# Mutating a minibinder against a Txe/YoeB toxin

The target is a Txe/YoeB family addiction module toxin from the Burkholderia cepacia complex.

Target sequence: MARGVLFSPIAWDEYLEWVGDTAAFEKINRMLSECRRDPMKGTGSPEILRHMKPYMSRRITQKHRIVYGATAENILVVRCKDHYGDK

Starting binder, 85 residues: MSEASKILEEKLIELLRRMEKAQKAHGKGDFVRFPDEEHMEIVLQFAELFKYIEKKEKSGEPIDEKEVEEIAEKVEKKLEELYKQ

Co-folded model of the target and the binder:
Amino acid sequence: MARGVLFSPIAWDEYLEWVGDTAAFEKINRMLSECRRDPMKGTGSPEILRHMKPYMSRRITQKHRIVYGATAENILVVRCKDHYGDK
Amino acid sequence: MSEASKILEEKLIELLRRMEKAQKAHGKGDFVRFPDEEHMEIVLQFAELFKYIEKKEKSGEPIDEKEVEEIAEKVEKKLEELYKQ
């Protein structure tokens, strides 16, 4: 059973900013669809954020990533424009 | 940007604004959720179609306006079903 998708207020505002960037917006929505089935499998090079366990990230562009968590029922998107430079 | 792309963008923005308004009106704070899988699929279909249109514009091929209109109609119908209360 696929999870729902829930956006924090910050993530929602960031998500809306992508609507005019067709390639990025398509990638974001494809990644969210993939996350609903398996949070760690799919495009964008999924990785676990060690300082924010159990949150994960996937790459939108060179500069930006989505940051999200997973429960049994939902994917919680906490950032949708975060340039996370771990390592 | 083509007229078809502008119409689609307007319909997508309308869907997203209605989702936000409905969630806030139900006192669930400022979080926004896709109400069900169908909403997610419609938004993904819009996103894929935007990319398709951009590809066609770059190649100079004509855009299939019936496909664009069908997706826009699905969004309108879904909005009516979910928010007519």

The site spans a target strand carrying V5 and F7, a helix carrying W12, Y15 and L16, and another helix running from T22 past R36. The binder meets it with two helices and a short strand.

All structures here are computed, and each verdict on binding reflects how a prediction model rates the interface, with nothing measured. Mutations are always in the binder, and each candidate is built from and compared with the incumbent, the best design so far.

## 1. What does M19L do in the first helix?

M19L is predicted to be severely damaging. The binder's methionine rests against the target's W12, whereas the leucine candidate has no confidently placed complex. That leaves no reliable contacts to explain the drop, and the starting design remains the incumbent.

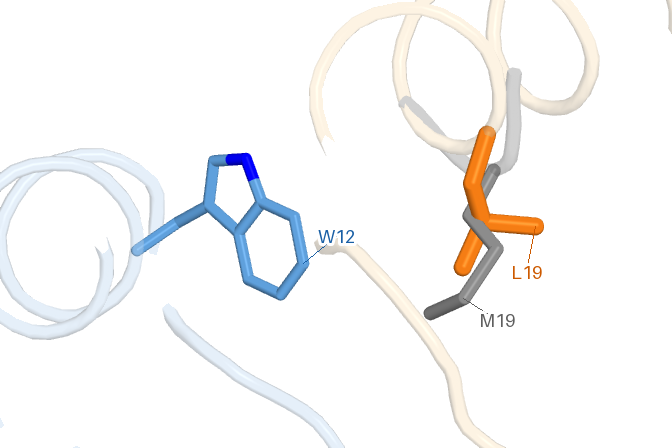
M19L beside the target's W12, with the old side chain in gray, the new one in orange and target residues in blue. These views use one predicted model apiece and draw its polar contacts as dashes; only those that persist from model to model count as bonds in the text.

## 2. How do D30V in a loop and K51N in the second helix fare?

The pair is inferior by the score and is dropped. Aspartate 30 lies against the target's P9, which valine only grazes. Asparagine 51 touches the target's T22 and A23 and hydrogen-bonds to E26, but gives up lysine's salt bridge to that glutamate. Losing the charge pair may matter, though either mutation could be responsible.

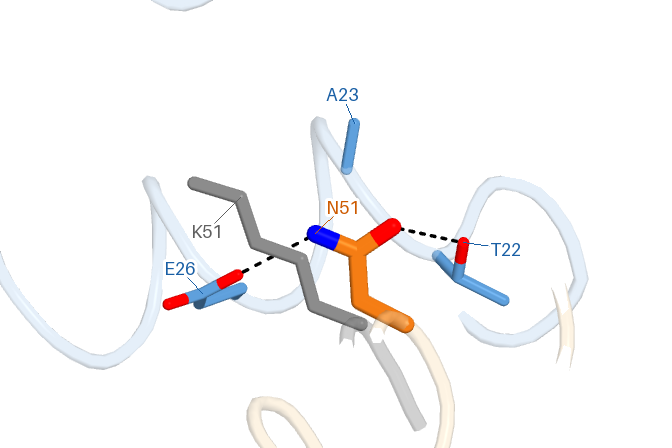
K51N with the target's T22, A23 and E26.

## 3. What comes of L12V and A47V, one in each helix?

This candidate is expected to be a stronger binder and becomes the incumbent. Position 12 switches from the target's F25 to V19, while position 47 stays against F25 and E26 with a larger nonpolar side chain. The binder's R17 gains a salt bridge to the target's D13, and its F34 reaches W12, although a few other contacts lapse. Shrinking one side chain and enlarging the other may seat the helices better, but neither can be credited alone.

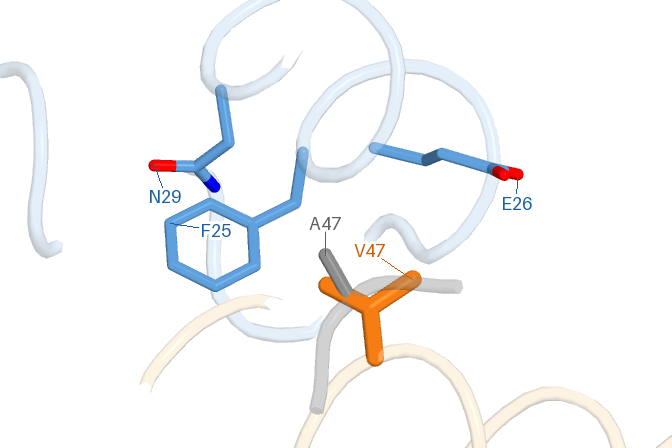
A47V with the target's F25, E26 and N29.

## 4. How does the strand respond to F34L?

F34L is predicted to be damaging, so phenylalanine stays. Both residues form a backbone hydrogen bond with the target's V5. Phenylalanine also nestles against the target's F7, W12 and Y15, while leucine touches only V5 and F7. This aromatic cluster seems to favor the reach of a ring.

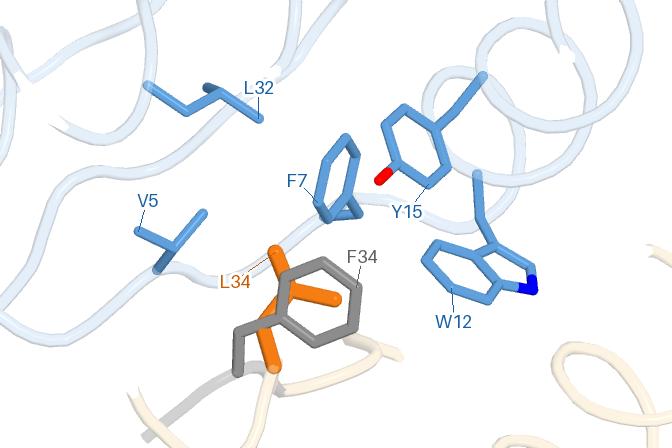
F34L with the target's V5, F7, W12, Y15 and L32.

## 5. What happens with V12G in the first helix?

The score ranks V12G as inferior, and the incumbent stands. Valine sits against the target's V19, which glycine hardly reaches, and the binder's M19 also loses the target's W12. Removing the side chain probably costs nonpolar packing, and glycine tends to loosen helices.

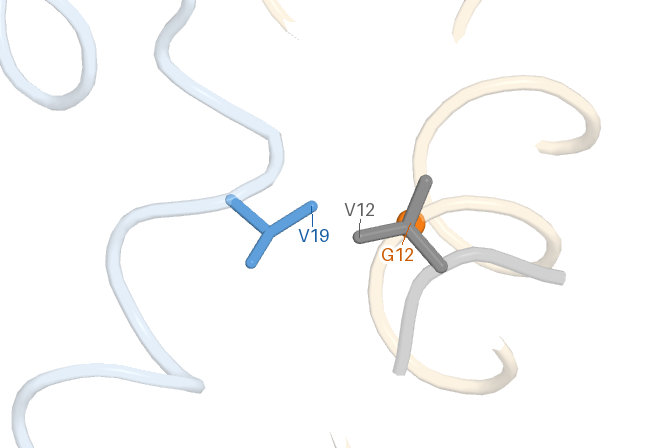
V12G beside the target's V19.

## 6. What is the effect of E9Q and F50I, one in each helix?

A weaker binder is expected, and neither mutation is kept. Glutamine 9 retains the target's V19 but loses G20. Isoleucine 50 retains the target's T22 but loses V19. Thinner coverage of this patch may explain the decline, with each mutation's share unknown.

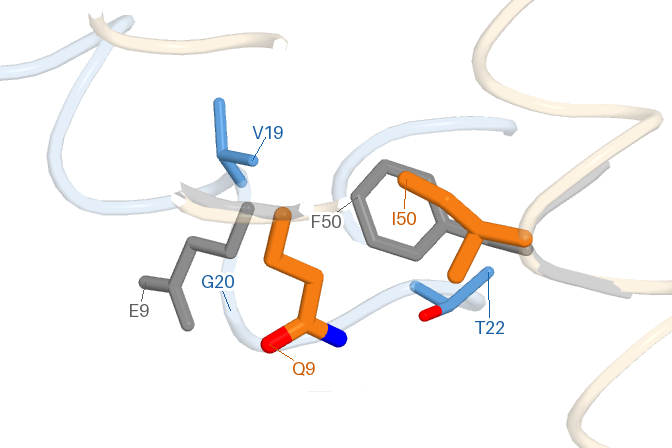
E9Q and F50I with the target's V19, G20 and T22.

## 7. What does M40I do in the second helix?

M40I is far superior by the score and joins the incumbent. Methionine here touches only the target's N29, while isoleucine meets N29, L32 and S33. The binder's E37 gains a hydrogen bond to the target's S33, and its V32 settles against F7. A compact, branched side chain plausibly fits this stretch of helix more snugly than flexible methionine.

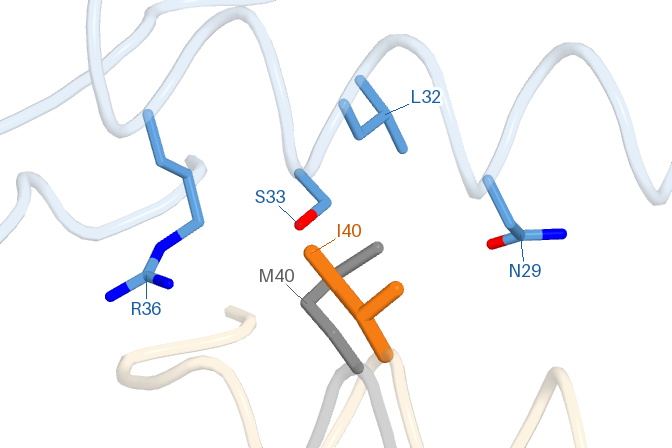
M40I with the target's N29, L32, S33 and R36.

## 8. How does V32F fare in the strand?

The prediction is that V32F is damaging, and valine is retained. Phenylalanine keeps the backbone hydrogen bond to the target's F7 and the contact with W12, but loses valine's packing against F7. The binder's M19 also leaves the target's W12. The extra bulk may disturb the fit around that tryptophan.

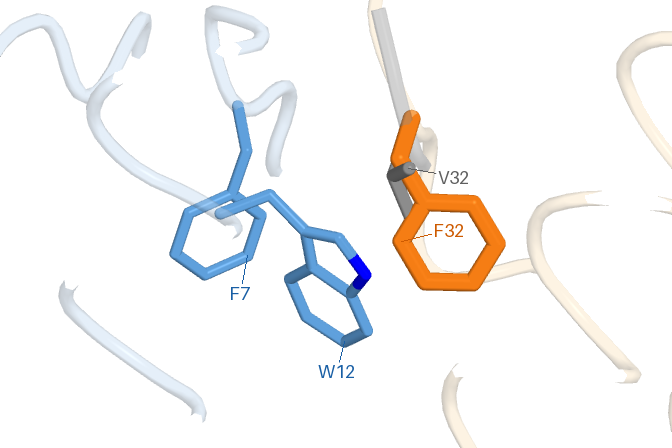
V32F with the target's F7 and W12.

## 9. What follows from E20K in the first helix and V32L in the strand?

Together they are expected to give a much weaker binder, and both are discarded. Glutamate 20 lies against the target's W12 and hydrogen-bonds to it. Lysine, which cannot accept a hydrogen bond from the ring NH, merely brushes the target's D13. Leucine 32 loses packing against the target's F7, as phenylalanine does, and the binder's R17 loses its salt bridge to D13. Either mutation could drive the decline.

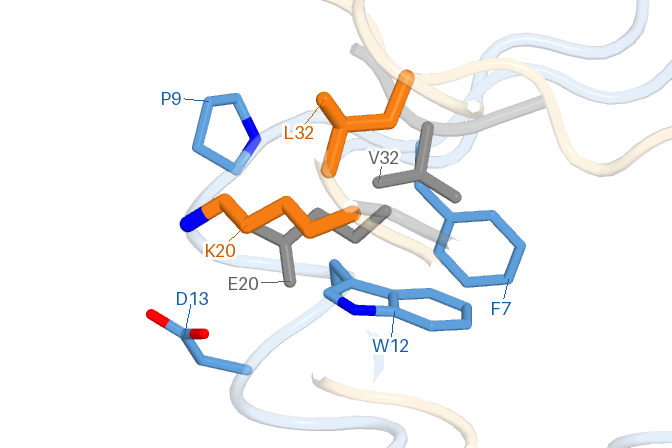
V32L and E20K with the target's F7, P9, W12 and D13.

## 10. What does P35F do in the loop after the strand?

P35F is inferior by the score and is not adopted. Proline scarcely touches the target, whereas phenylalanine makes a backbone hydrogen bond to the target's V5 and contacts V5, F7, W12 and Y15. These are largely the partners of the binder's F34, which now loses W12. The new ring appears to compete with its neighbor, shifting the strand instead of extending the interface.

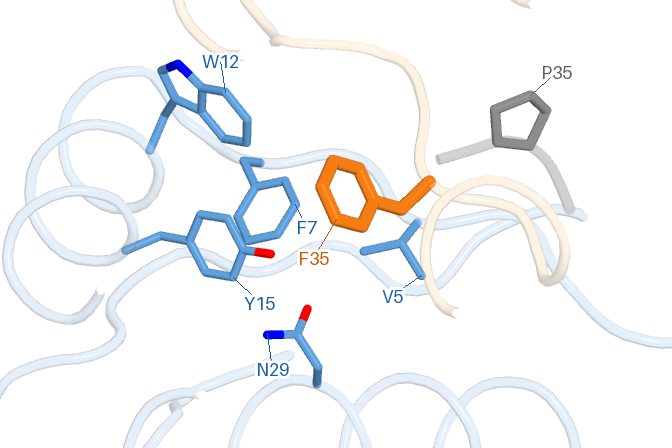
P35F with the target's V5, F7, W12, Y15 and N29, the old binder laid onto the new pose.

## 11. How does the first helix take M19W?

M19W is predicted to be highly damaging, so methionine remains. Both side chains contact the target's W12, but the binder's F31 loses the target's P9 and its V32 loses packing against F7. The bulky ring may displace the neighboring loop and strand, though the contacts do not fully explain so large a drop.

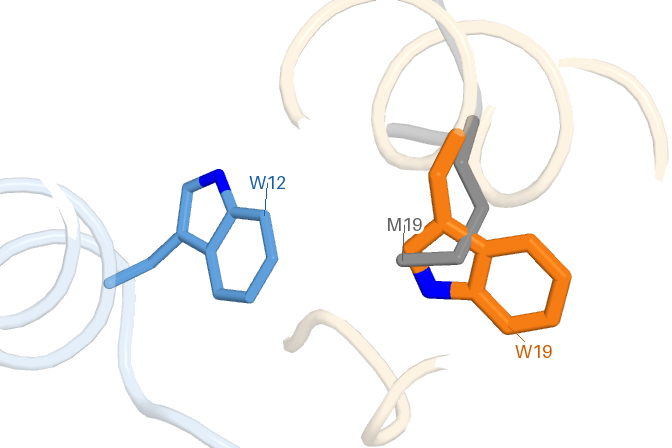
M19W beside the target's W12.

## 12. What comes of L16V and V43Q, one in each helix?

This pair is far inferior by the score and is set aside. Valine 16 still touches the target's W12 and L16, and glutamine 43 keeps F25 while adding N29, so the contacts offer little explanation. Looser packing by the shorter valine, or a polar amide against the target's F25, could be the cost.

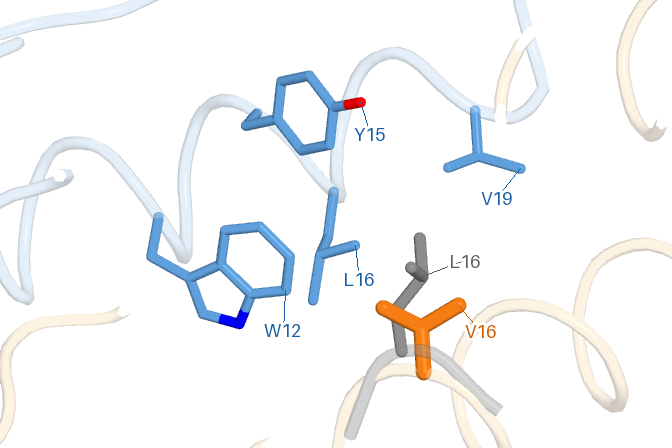
L16V with the target's W12, Y15, L16 and V19.

## 13. What does V47T change in the second helix?

V47T is expected to be a weaker binder, leaving valine in place. Threonine has nearly the same shape and touches the same target residues, F25 and E26. The likely penalty is chemical, since a hydroxyl replaces a methyl group beside a nonpolar ring.

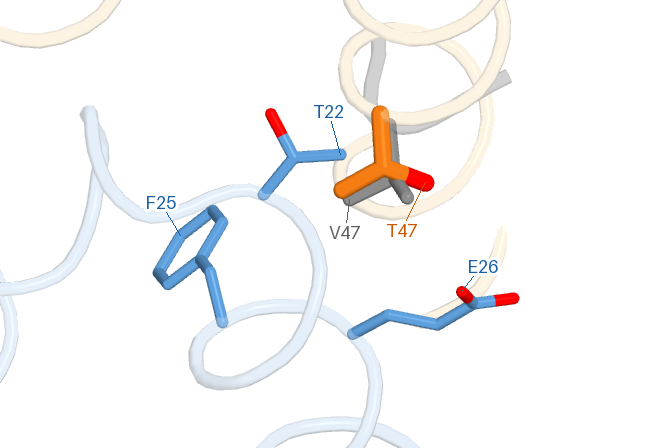
V47T with the target's T22, F25 and E26.

## 14. How does L44M fare in the second helix?

L44M is predicted to be tolerated, with about the same standing, so the incumbent keeps leucine. Both residues lie against the target's E26, N29 and R30. Either nonpolar side chain seems able to cover the carbon-rich stems of these polar residues.

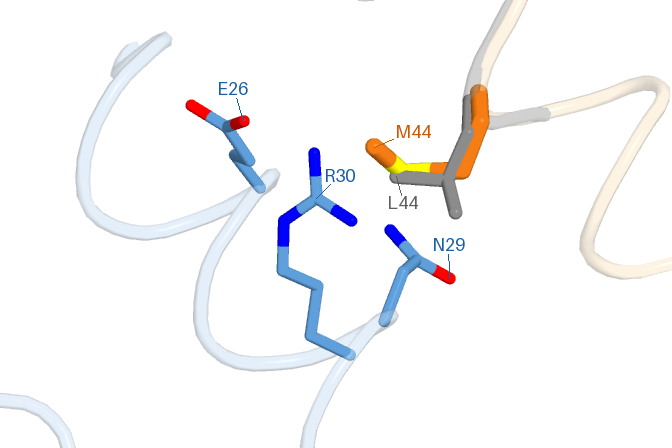
L44M with the target's E26, N29 and R30.

## 15. What happens when L44K and K51I are combined in the second helix?

A much weaker binder is expected, and the pair is rejected. Lysine 44 makes no lasting target contact, giving up leucine's hold on E26, N29 and R30. Isoleucine 51 cannot form the salt bridge to the target's E26. Lost packing, repulsion from the target's R30 and the missing charge pair are all plausible causes that this candidate cannot separate.

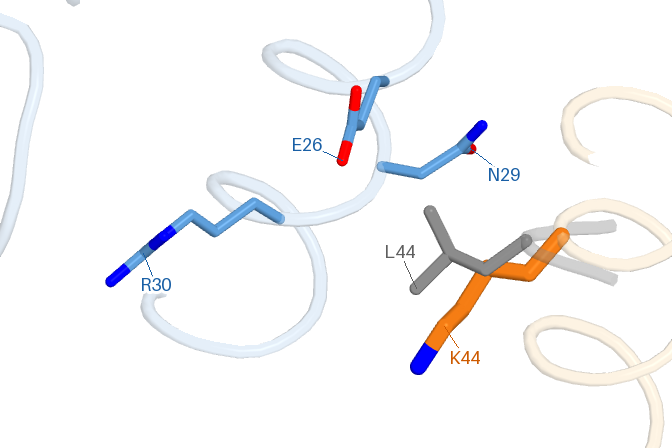
L44K with the target's E26, N29 and R30.

## 16. What does M19L do on the present incumbent?

This time M19L is about level by the score, and methionine is kept. Leucine makes no consistent target contact, so methionine's touch on the target's W12 appears dispensable here. The same mutation is predicted to be severely damaging in the starting design. The changes since adopted at binder positions 12, 40 and 47 may hold the pose well enough to absorb it.

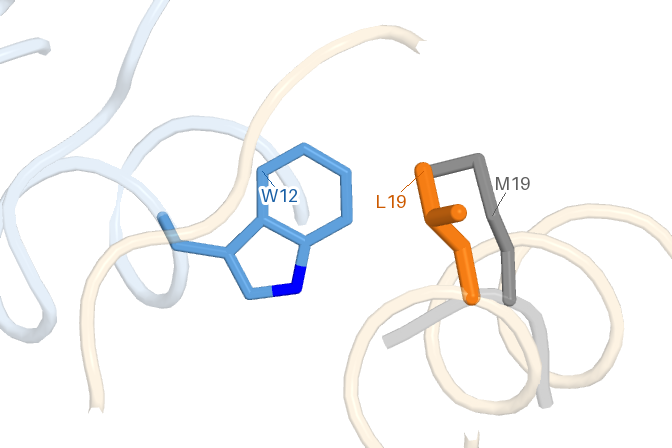
M19L beside the target's W12.

## 17. What is the effect of F34L in the strand with E37D in the second helix?

The combination is predicted to be damaging and is not kept. Leucine 34 reaches the target's W12 this time but again misses Y15. The shorter aspartate 37 preserves the salt bridge to the target's R36 but loses the hydrogen bond to S33. F34L is unfavorable alone on an earlier incumbent, so E37D's own effect is uncertain.

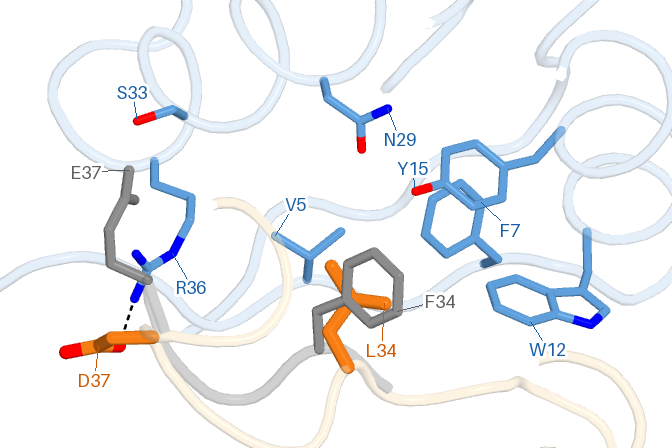
F34L and E37D with the target's V5, F7, W12, Y15, N29, S33 and R36.

## Which design is best overall?

Candidate 7, carrying L12V, A47V and M40I, is far superior to the starting design by the score, and its interface is confidently predicted.

Final sequence: MSEASKILEEKVIELLRRMEKAQKAHGKGDFVRFPDEEHIEIVLQFVELFKYIEKKEKSGEPIDEKEVEEIAEKVEKKLEELYKQ

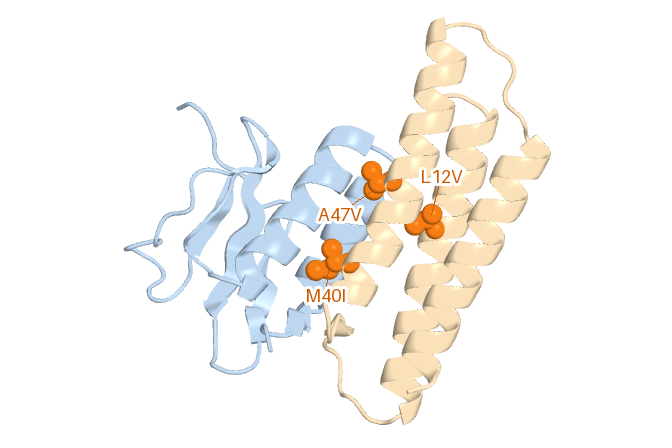
The whole final complex, with the target in pale blue, the binder in pale orange and side chains that differ from the start as orange spheres.

## What does this target want from a binder?

The predictions favor a strand that pairs with the target's V5 and F7 through its backbone, with compact valine at binder position 32 and phenylalanine at 34 reaching the target's F7, W12 and Y15. They also favor nonpolar side chains along the binder's helices: isoleucine at 40 against the target's N29, L32 and S33, leucine or methionine at 44, valine at 47 against F25, and valine at 12 against V19.

The preferred design also keeps binder L16 and V43 on nonpolar surfaces and pairs binder E20 with the target's W12, E37 with S33 and R36, and K51 with E26. Support for these is less direct, because they are changed only alongside other mutations.

The predictions argue against large rings at binder positions 19, 32 and 35, glycine at 12, leucine at 34 and threonine at 47. Well-fitted side chains seem to count for more than added bulk, and a mutation's predicted effect can depend on the rest of the binder.